The starting design is a 90-residue minibinder that lays its first helix across a DUF718 domain protein from leotiomyceta.

Target: MSDELPRRFAQTIKLKPEHVAEYKQVHARVWPEVLAQNEQCNIRDYSIFYDDQSHYLFASFKYVGTDFASDMKRMAENPRVREWWKMTDAFQESLVPGAVSSESVEPSWWKPIEEVFYQP

Starting design: GLKRRSRRLREALWAAEEELVRIYFKIPNTGLEPNADKDPEKQAALRFLKRQAAVVKARVADLKRQLREARAALVAAGFSPYDESDDDDQ

Backbone model:
Amino acid sequence: MSDELPRRFAQTIKLKPEHVAEYKQVHARVWPEVLAQNEQCNIRDYSIFYDDQSHYLFASFKYVGTDFASDMKRMAENPRVREWWKMTDAFQESLVPGAVSSESVEPSWWKPIEEVFYQP
Amino acid sequence: GLKRRSRRLREALWAAEEELVRIYFKIPNTGLEPNADKDPEKQAALRFLKRQAAVVKARVADLKRQLREARAALVAAGFSPYDESDDDDQ
Repeated sequence: MSDELPRRFAQTIKLKPEHVAEYKQVHARVWPEVLAQNEQCNIRDYSIFYDDQSHYLFASFKYVGTDFASDMKRMAENPRVREWWKMTDAFQESLVPGAVSSESVEPSWWKPIEEVFYQP
Repeated sequence: GLKRRSRRLREALWAAEEELVRIYFKIPNTGLEPNADKDPEKQAALRFLKRQAAVVKARVADLKRQLREARAALVAAGFSPYDESDDDDQ
């Protein structure tokens, strides 16, 4: 039985400069329900990086599950996750034309970006 | 060749999984939109979306099967099952 390699994701979005301090504050203590849902939906190694010159956020994570579509739907059905997204979306400005929120998949709120190098 | 086929199958699989996510997100979340199930027009649209999801889910399952077979062929040829290089690429 072969296991699949983890699927890796990278995304970027602009952080509104007036919300930088609050964004950092809420991510210093992410709601336990949000953390638990990420784990239950097979998300691993989730990092968000902030560049204070561009005001861009860069997120990366791995998906280690076997049913990606079901896991993503289950995450989006969690009311605490949706409330978390509503708060964090308010701090951000999407780079994707037409994007309205994290609850929408197309157009996506965070902009997917290409992996150009990976060393395990 | 074997490596390029595995790459194309994985790319097709990931694209199909993403399409399935898009279909699933169009289906009303019963915890958030409880009255959608009472409108006959919305019920017809929901049945259509569920049929679309079933078709794409079957394609995902088939692509997973094909990818397993392609990876087994790579191993039989002496390569890593995850080798997706073009032979003249690097």

Near one end of the helix's contact face, binder Trp14 rests on target Arg7, a strand residue that also forms salt bridges with binder Glu17 and Glu18. Further along, binder Leu20, Val21, Tyr24 and Phe25 meet a helical stretch of the target that includes Phe68, Ala69, Met72, Lys73 and Ala76. Binder Arg22 reaches a target loop at Val105 and Glu106.

All structures and binding outcomes here are computed predictions, with no measurements behind them. Each round alters the template, the best design so far, and is judged against it.

In round 1, introducing Glu17 to Gln, Glu18 to Lys and Arg22 to Tyr is predicted to lower binding sharply. No reliable bound arrangement emerges. Each substitution removes a charge that paired with target Arg7 or Glu106, and Lys18 could also repel Arg7, but their separate effects cannot be told apart.

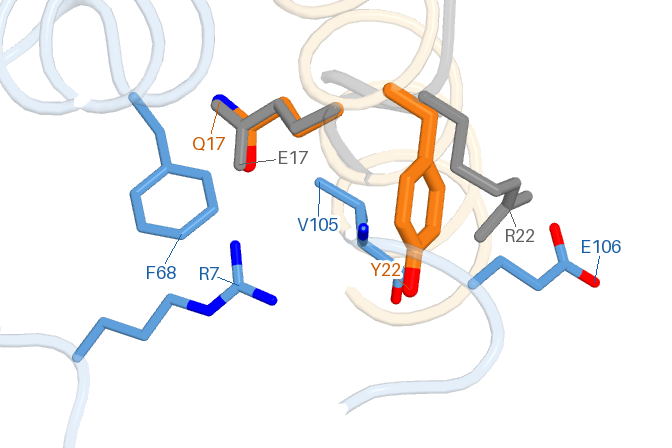
Glu17 to Gln and Arg22 to Tyr are overlaid on the template pose near target Arg7, Phe68 and Glu106, with old side chains gray, new ones orange and target residues blue. Throughout, dashed lines are the polar contacts of just the one model drawn; the text follows the consensus of the predictions, so the two can differ.

In round 2, Val21 to Ser greatly weakens predicted binding, leaving the binder's placement uncertain. Valine sits among target Phe68, Ala69, Met72 and Val105. Serine's hydroxyl probably suits this nonpolar patch poorly, since burying it means giving up hydrogen bonds to water.

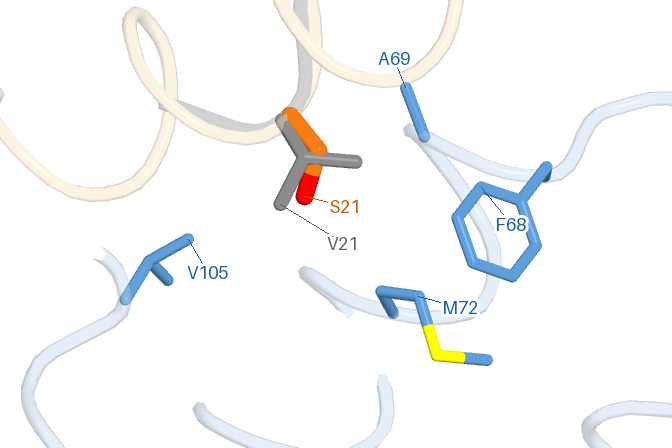
Val21 to Ser is overlaid on the template pose among target Phe68, Ala69, Met72 and Val105.

Round 3 combines Trp14 to Arg, Glu17 to Lys and Arg22 to Tyr, which probably leaves the binder holding the target far less tightly, by prediction. The complex cannot be modelled with confidence. Positive side chains replace neighbors of target Arg7, while Glu106 loses its partner, and any of these changes could contribute.

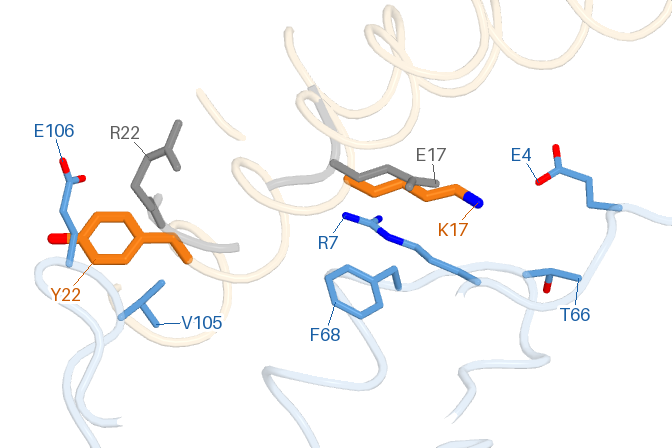
Glu17 to Lys and Arg22 to Tyr are overlaid on the template pose near target Arg7, Phe68, Val105 and Glu106.

In round 4, following Trp14 to Gln, predicted affinity decreases. Glutamine still touches target Arg7, and binder Tyr82 even gains contact with target Glu4. The kind of contact may be what matters, as tryptophan's broad aromatic face can accommodate an arginine better than a small amide can.

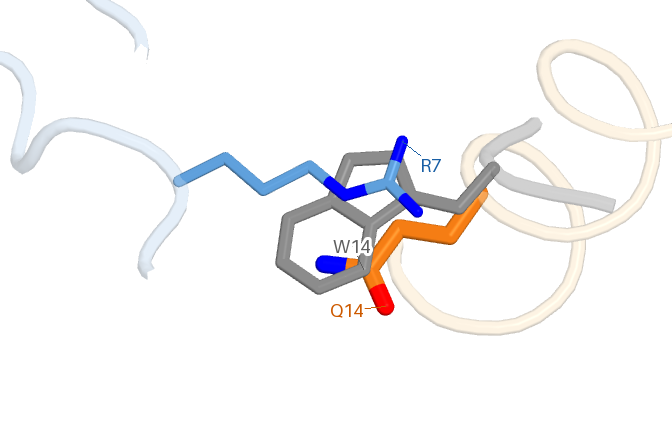
Trp14 to Gln is shown beside target Arg7.

The Glu17 to Pro mutant of round 5 is expected to bind much less avidly than the template. It finds no dependable position on the target. Proline gives up the salt bridge to target Arg7 and, lacking a backbone NH, may also distort the helix.

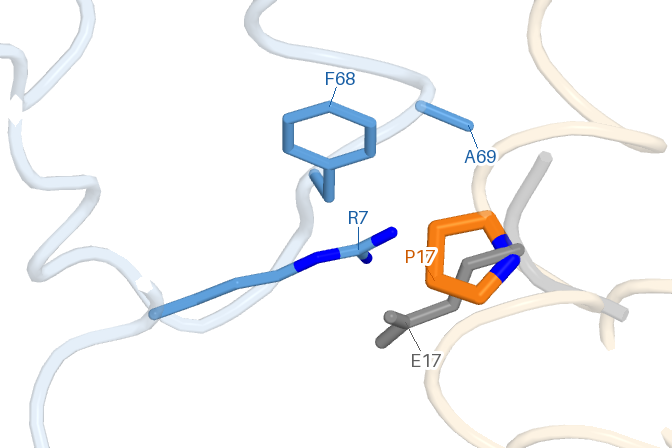
Glu17 to Pro is overlaid on the template pose near target Arg7, Phe68 and Ala69.

In round 6, Glu17 to Leu likely makes a far looser binder in the model, again without a settled pose. Leucine favors helices and could in principle take over glutamate's contact with target Phe68. It cannot pair with Arg7, which points to the missing charge.

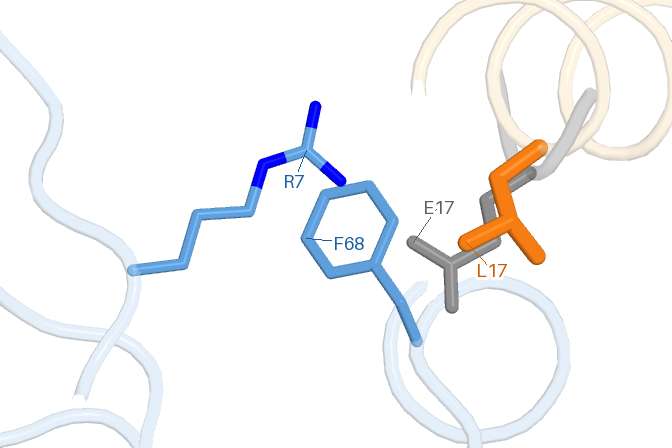
Glu17 to Leu is overlaid on the template pose near target Arg7 and Phe68.

In round 7, introducing Glu17 to Ala is predicted to lower binding steeply, and the docking remains unresolved. Alanine is unlikely to clash or break the helix, so the simplest reading is that glutamate's own interactions with target Arg7 and Phe68 are needed.

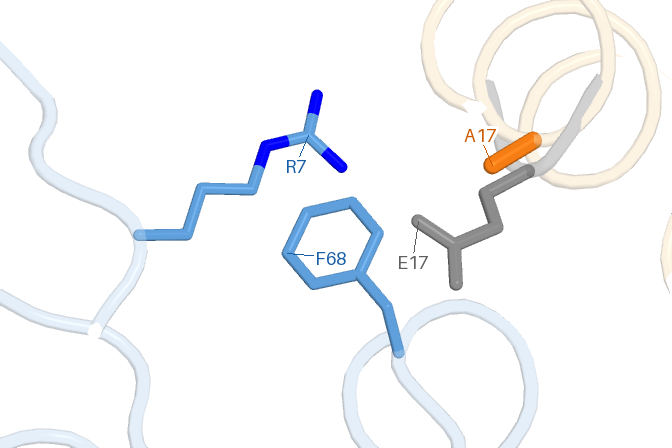
Glu17 to Ala is overlaid on the template pose near target Arg7 and Phe68.

In round 8, Val21 to Ala strengthens predicted binding, and this variant becomes the template. Alanine keeps target Phe68 and Met72 but lets go of Ala69 and Val105, and the binder shifts. Binder Phe25 now reaches target Trp85, Lys26 meets Val105, and Pro28 meets Ala76. Binder Lys64 loses its hydrogen bond to the backbone of target Thr66, and Tyr82 leaves target Leu5.

A smaller side chain that favors helices plausibly lets the binder seat itself better. Serine is similar in size, so the contrast with round 2 suggests that this position should also be nonpolar.

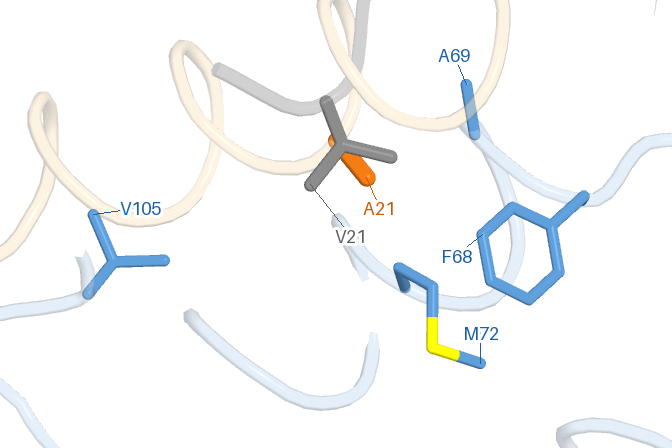
Val21 to Ala is shown among target Phe68, Ala69, Met72 and Val105.

In round 9, Phe25 to Ser probably leaves the binder far less tightly attached, with the prediction giving no trustworthy complex. The ring lies against target Ala76, Trp85 and Val105. A short polar side chain would leave that hydrophobic surface largely uncovered.

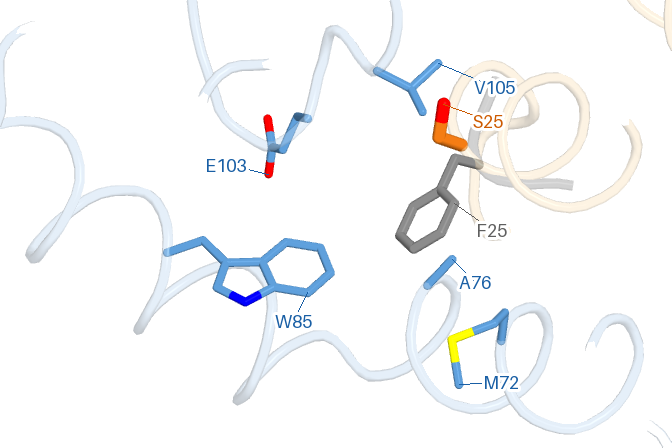
Phe25 to Ser is overlaid on the template pose near target Ala76, Trp85 and Val105.

In round 10, following Glu18 to Arg, Leu20 to Phe and Phe25 to Tyr, computed affinity falls steeply and no clear pose remains. Arg18 turns attraction to target Arg7 into possible repulsion, Phe20 adds bulk beside target Ala69, and Tyr25 brings a hydroxyl to a nonpolar site. None is tested alone.

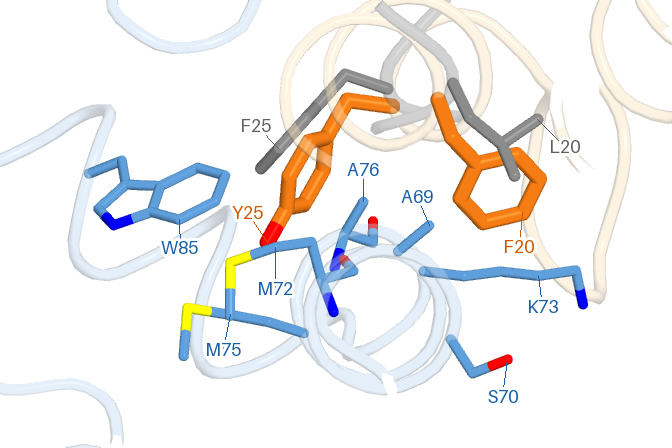
Leu20 to Phe and Phe25 to Tyr are overlaid on the template pose near target Ala69, Met72, Ala76 and Trp85.

The round 11 mutant, with Ala21 to Pro, Tyr24 to Phe and Lys26 to Glu, should bind far less avidly according to the prediction, which cannot place it reliably. Proline may bend the helix over target Phe68 and Met72, and Phe24 drops a hydroxyl near target Lys73. Glu26 reverses a charge that pairs with target Glu106 in the template. The responsibility could be shared.

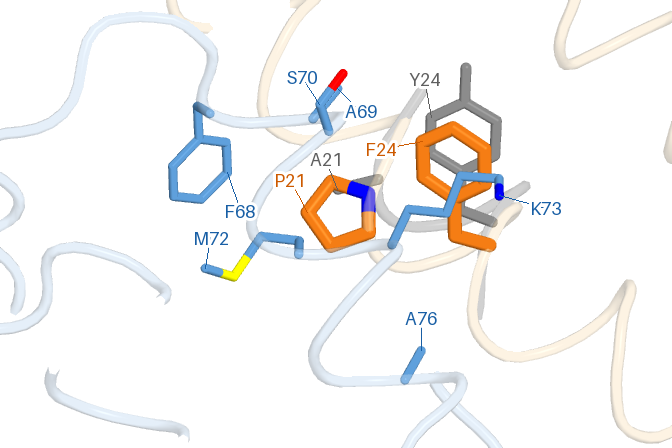
Ala21 to Pro and Tyr24 to Phe are overlaid on the template pose near target Phe68, Met72 and Lys73.

In round 12, Ser80 to Ala likely makes the modelled binder neither tighter nor looser. This binder loop position has no lasting contact with the target before or after, and the substitution is not kept.

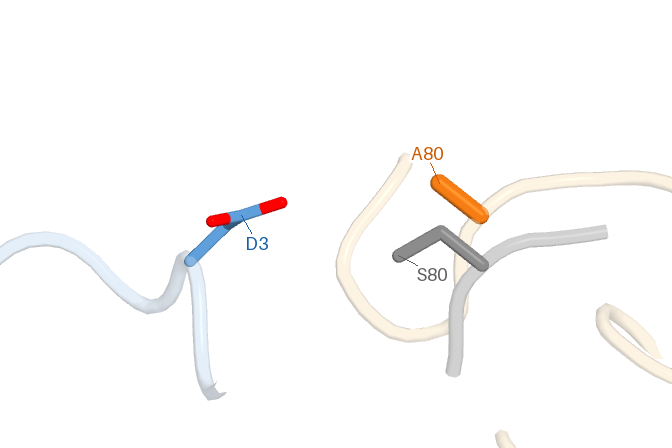
Ser80 to Ala is shown with target Asp3.

In round 13, introducing Ala58 to Arg is expected to leave binding about intact. Neither side chain, on the binder's second helix, engages the target steadily, so the added charge apparently finds no use. The template stays as it is.

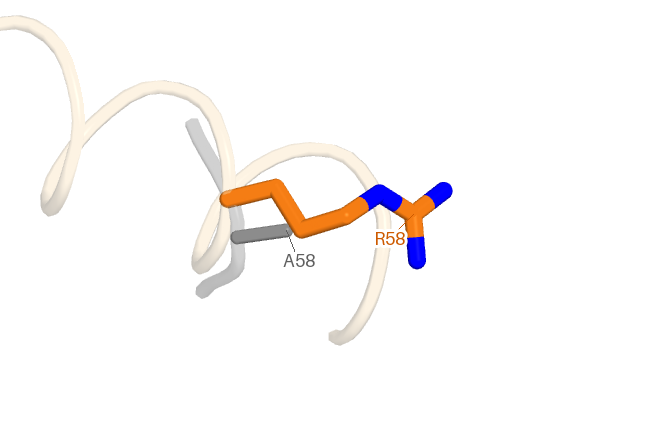
Ala58 to Arg is shown with no target residue close enough to draw.

In round 14, Glu17 to Lys severely weakens predicted binding, and no convincing complex forms. Lysine sets a positive charge beside target Arg7. Since neutral replacements also fare badly, losing the acid may be explanation enough, with or without repulsion.

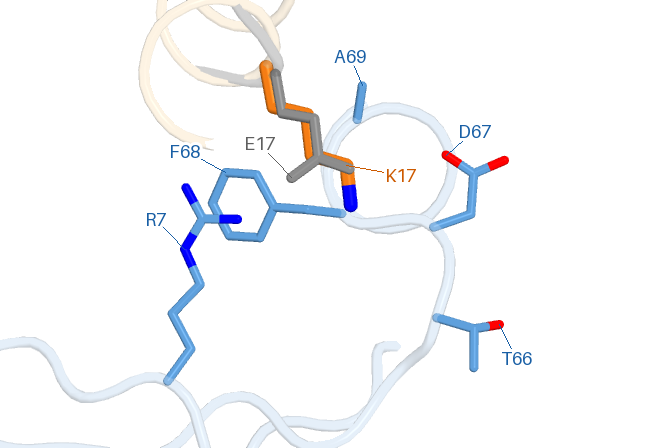
Glu17 to Lys is overlaid on the template pose near target Arg7, Asp67 and Phe68.

Round 15 combines Ser6 to Thr, Phe25 to Ile and Pro28 to Val, which probably leaves the binder holding the target much more tightly in the model. All three pass into the template. Ile25 retains target Ala76 and Val105 while giving up Trp85, so an aromatic ring is not required here. Val28 lies against target Lys73 and Glu77, whereas proline touched Ala76 and Glu77. Position 6 makes no steady contact either way.

Elsewhere, binder Ala21 picks up target Ala69, Tyr24 adds Ser70, and Lys64 regains the backbone of Thr66. Removing proline may make the helix more regular, and isoleucine may fit more snugly, but no substitution can be credited individually.

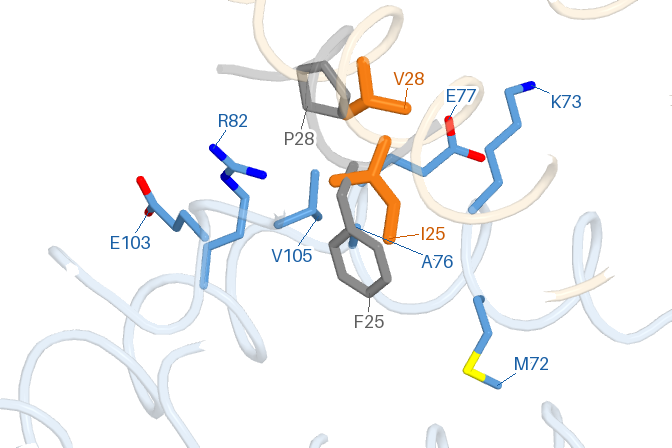
Phe25 to Ile and Pro28 to Val are shown near target Lys73, Ala76, Glu77 and Val105.

In round 16, following Glu18 to Leu, Tyr24 to Gln and Tyr82 to Asn, predicted affinity decreases greatly. Leu18 loses the salt bridge to target Arg7 and only grazes Phe68. Gln24 keeps target Lys73 but not Ala69 or Ser70, while Asn82 loses target Glu4 and merely brushes Asp3. Binder Trp14 also loses a backbone hydrogen bond to Arg7, and Glu17 slips off Phe68. The interface thins in several places, with no single cause isolated.

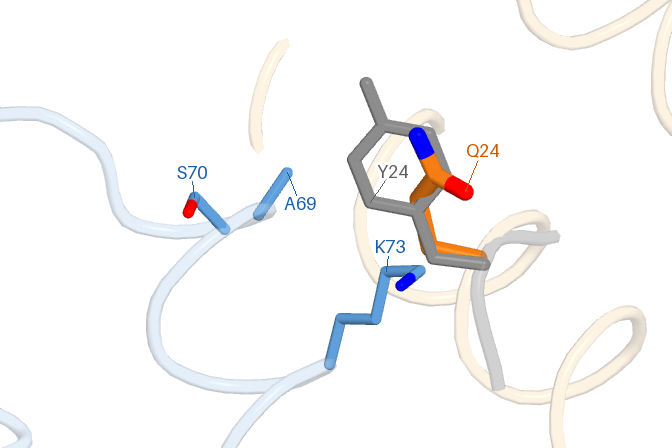
Tyr24 to Gln is shown beside target Ala69, Ser70 and Lys73.

The best design overall comes from round 15 and carries Ser6 to Thr, Val21 to Ala, Phe25 to Ile and Pro28 to Val. It is predicted to bind far better than the starting design, through a confidently modelled interface.

Final design: GLKRRTRRLREALWAAEEELARIYIKIVNTGLEPNADKDPEKQAALRFLKRQAAVVKARVADLKRQLREARAALVAAGFSPYDESDDDDQ

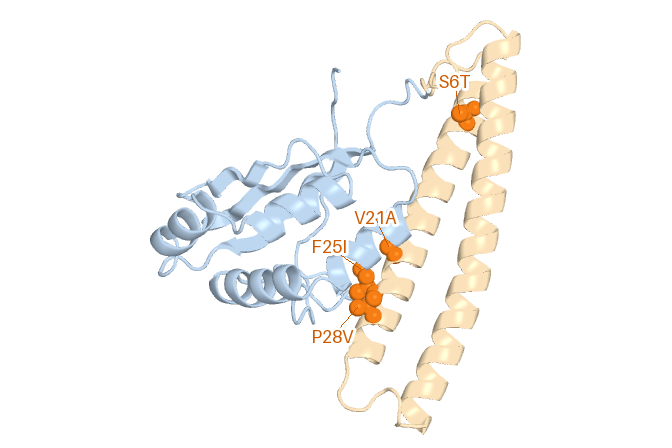
The final complex is shown with the target pale blue, the binder pale orange and the side chains that differ from the start as orange spheres.

For this target, the predictions favor an unbroken helix with a nonpolar center and complementary charges around it. The clearest preference is for binder Glu17 against target Arg7, supported by an aromatic Trp14. Position 21 does best small and nonpolar over target Phe68, Ala69 and Met72, while position 25 wants a sizeable hydrophobic side chain against Ala76 and Val105.

Combined substitutions give less direct support for binder Glu18 beside Arg7, Tyr24 and Val28 along the target helix, and positive Arg22 and Lys26 facing target Glu106. The predictions argue against removing or reversing these charges, placing serine at 21 or 25, and putting proline into the helix's contact face.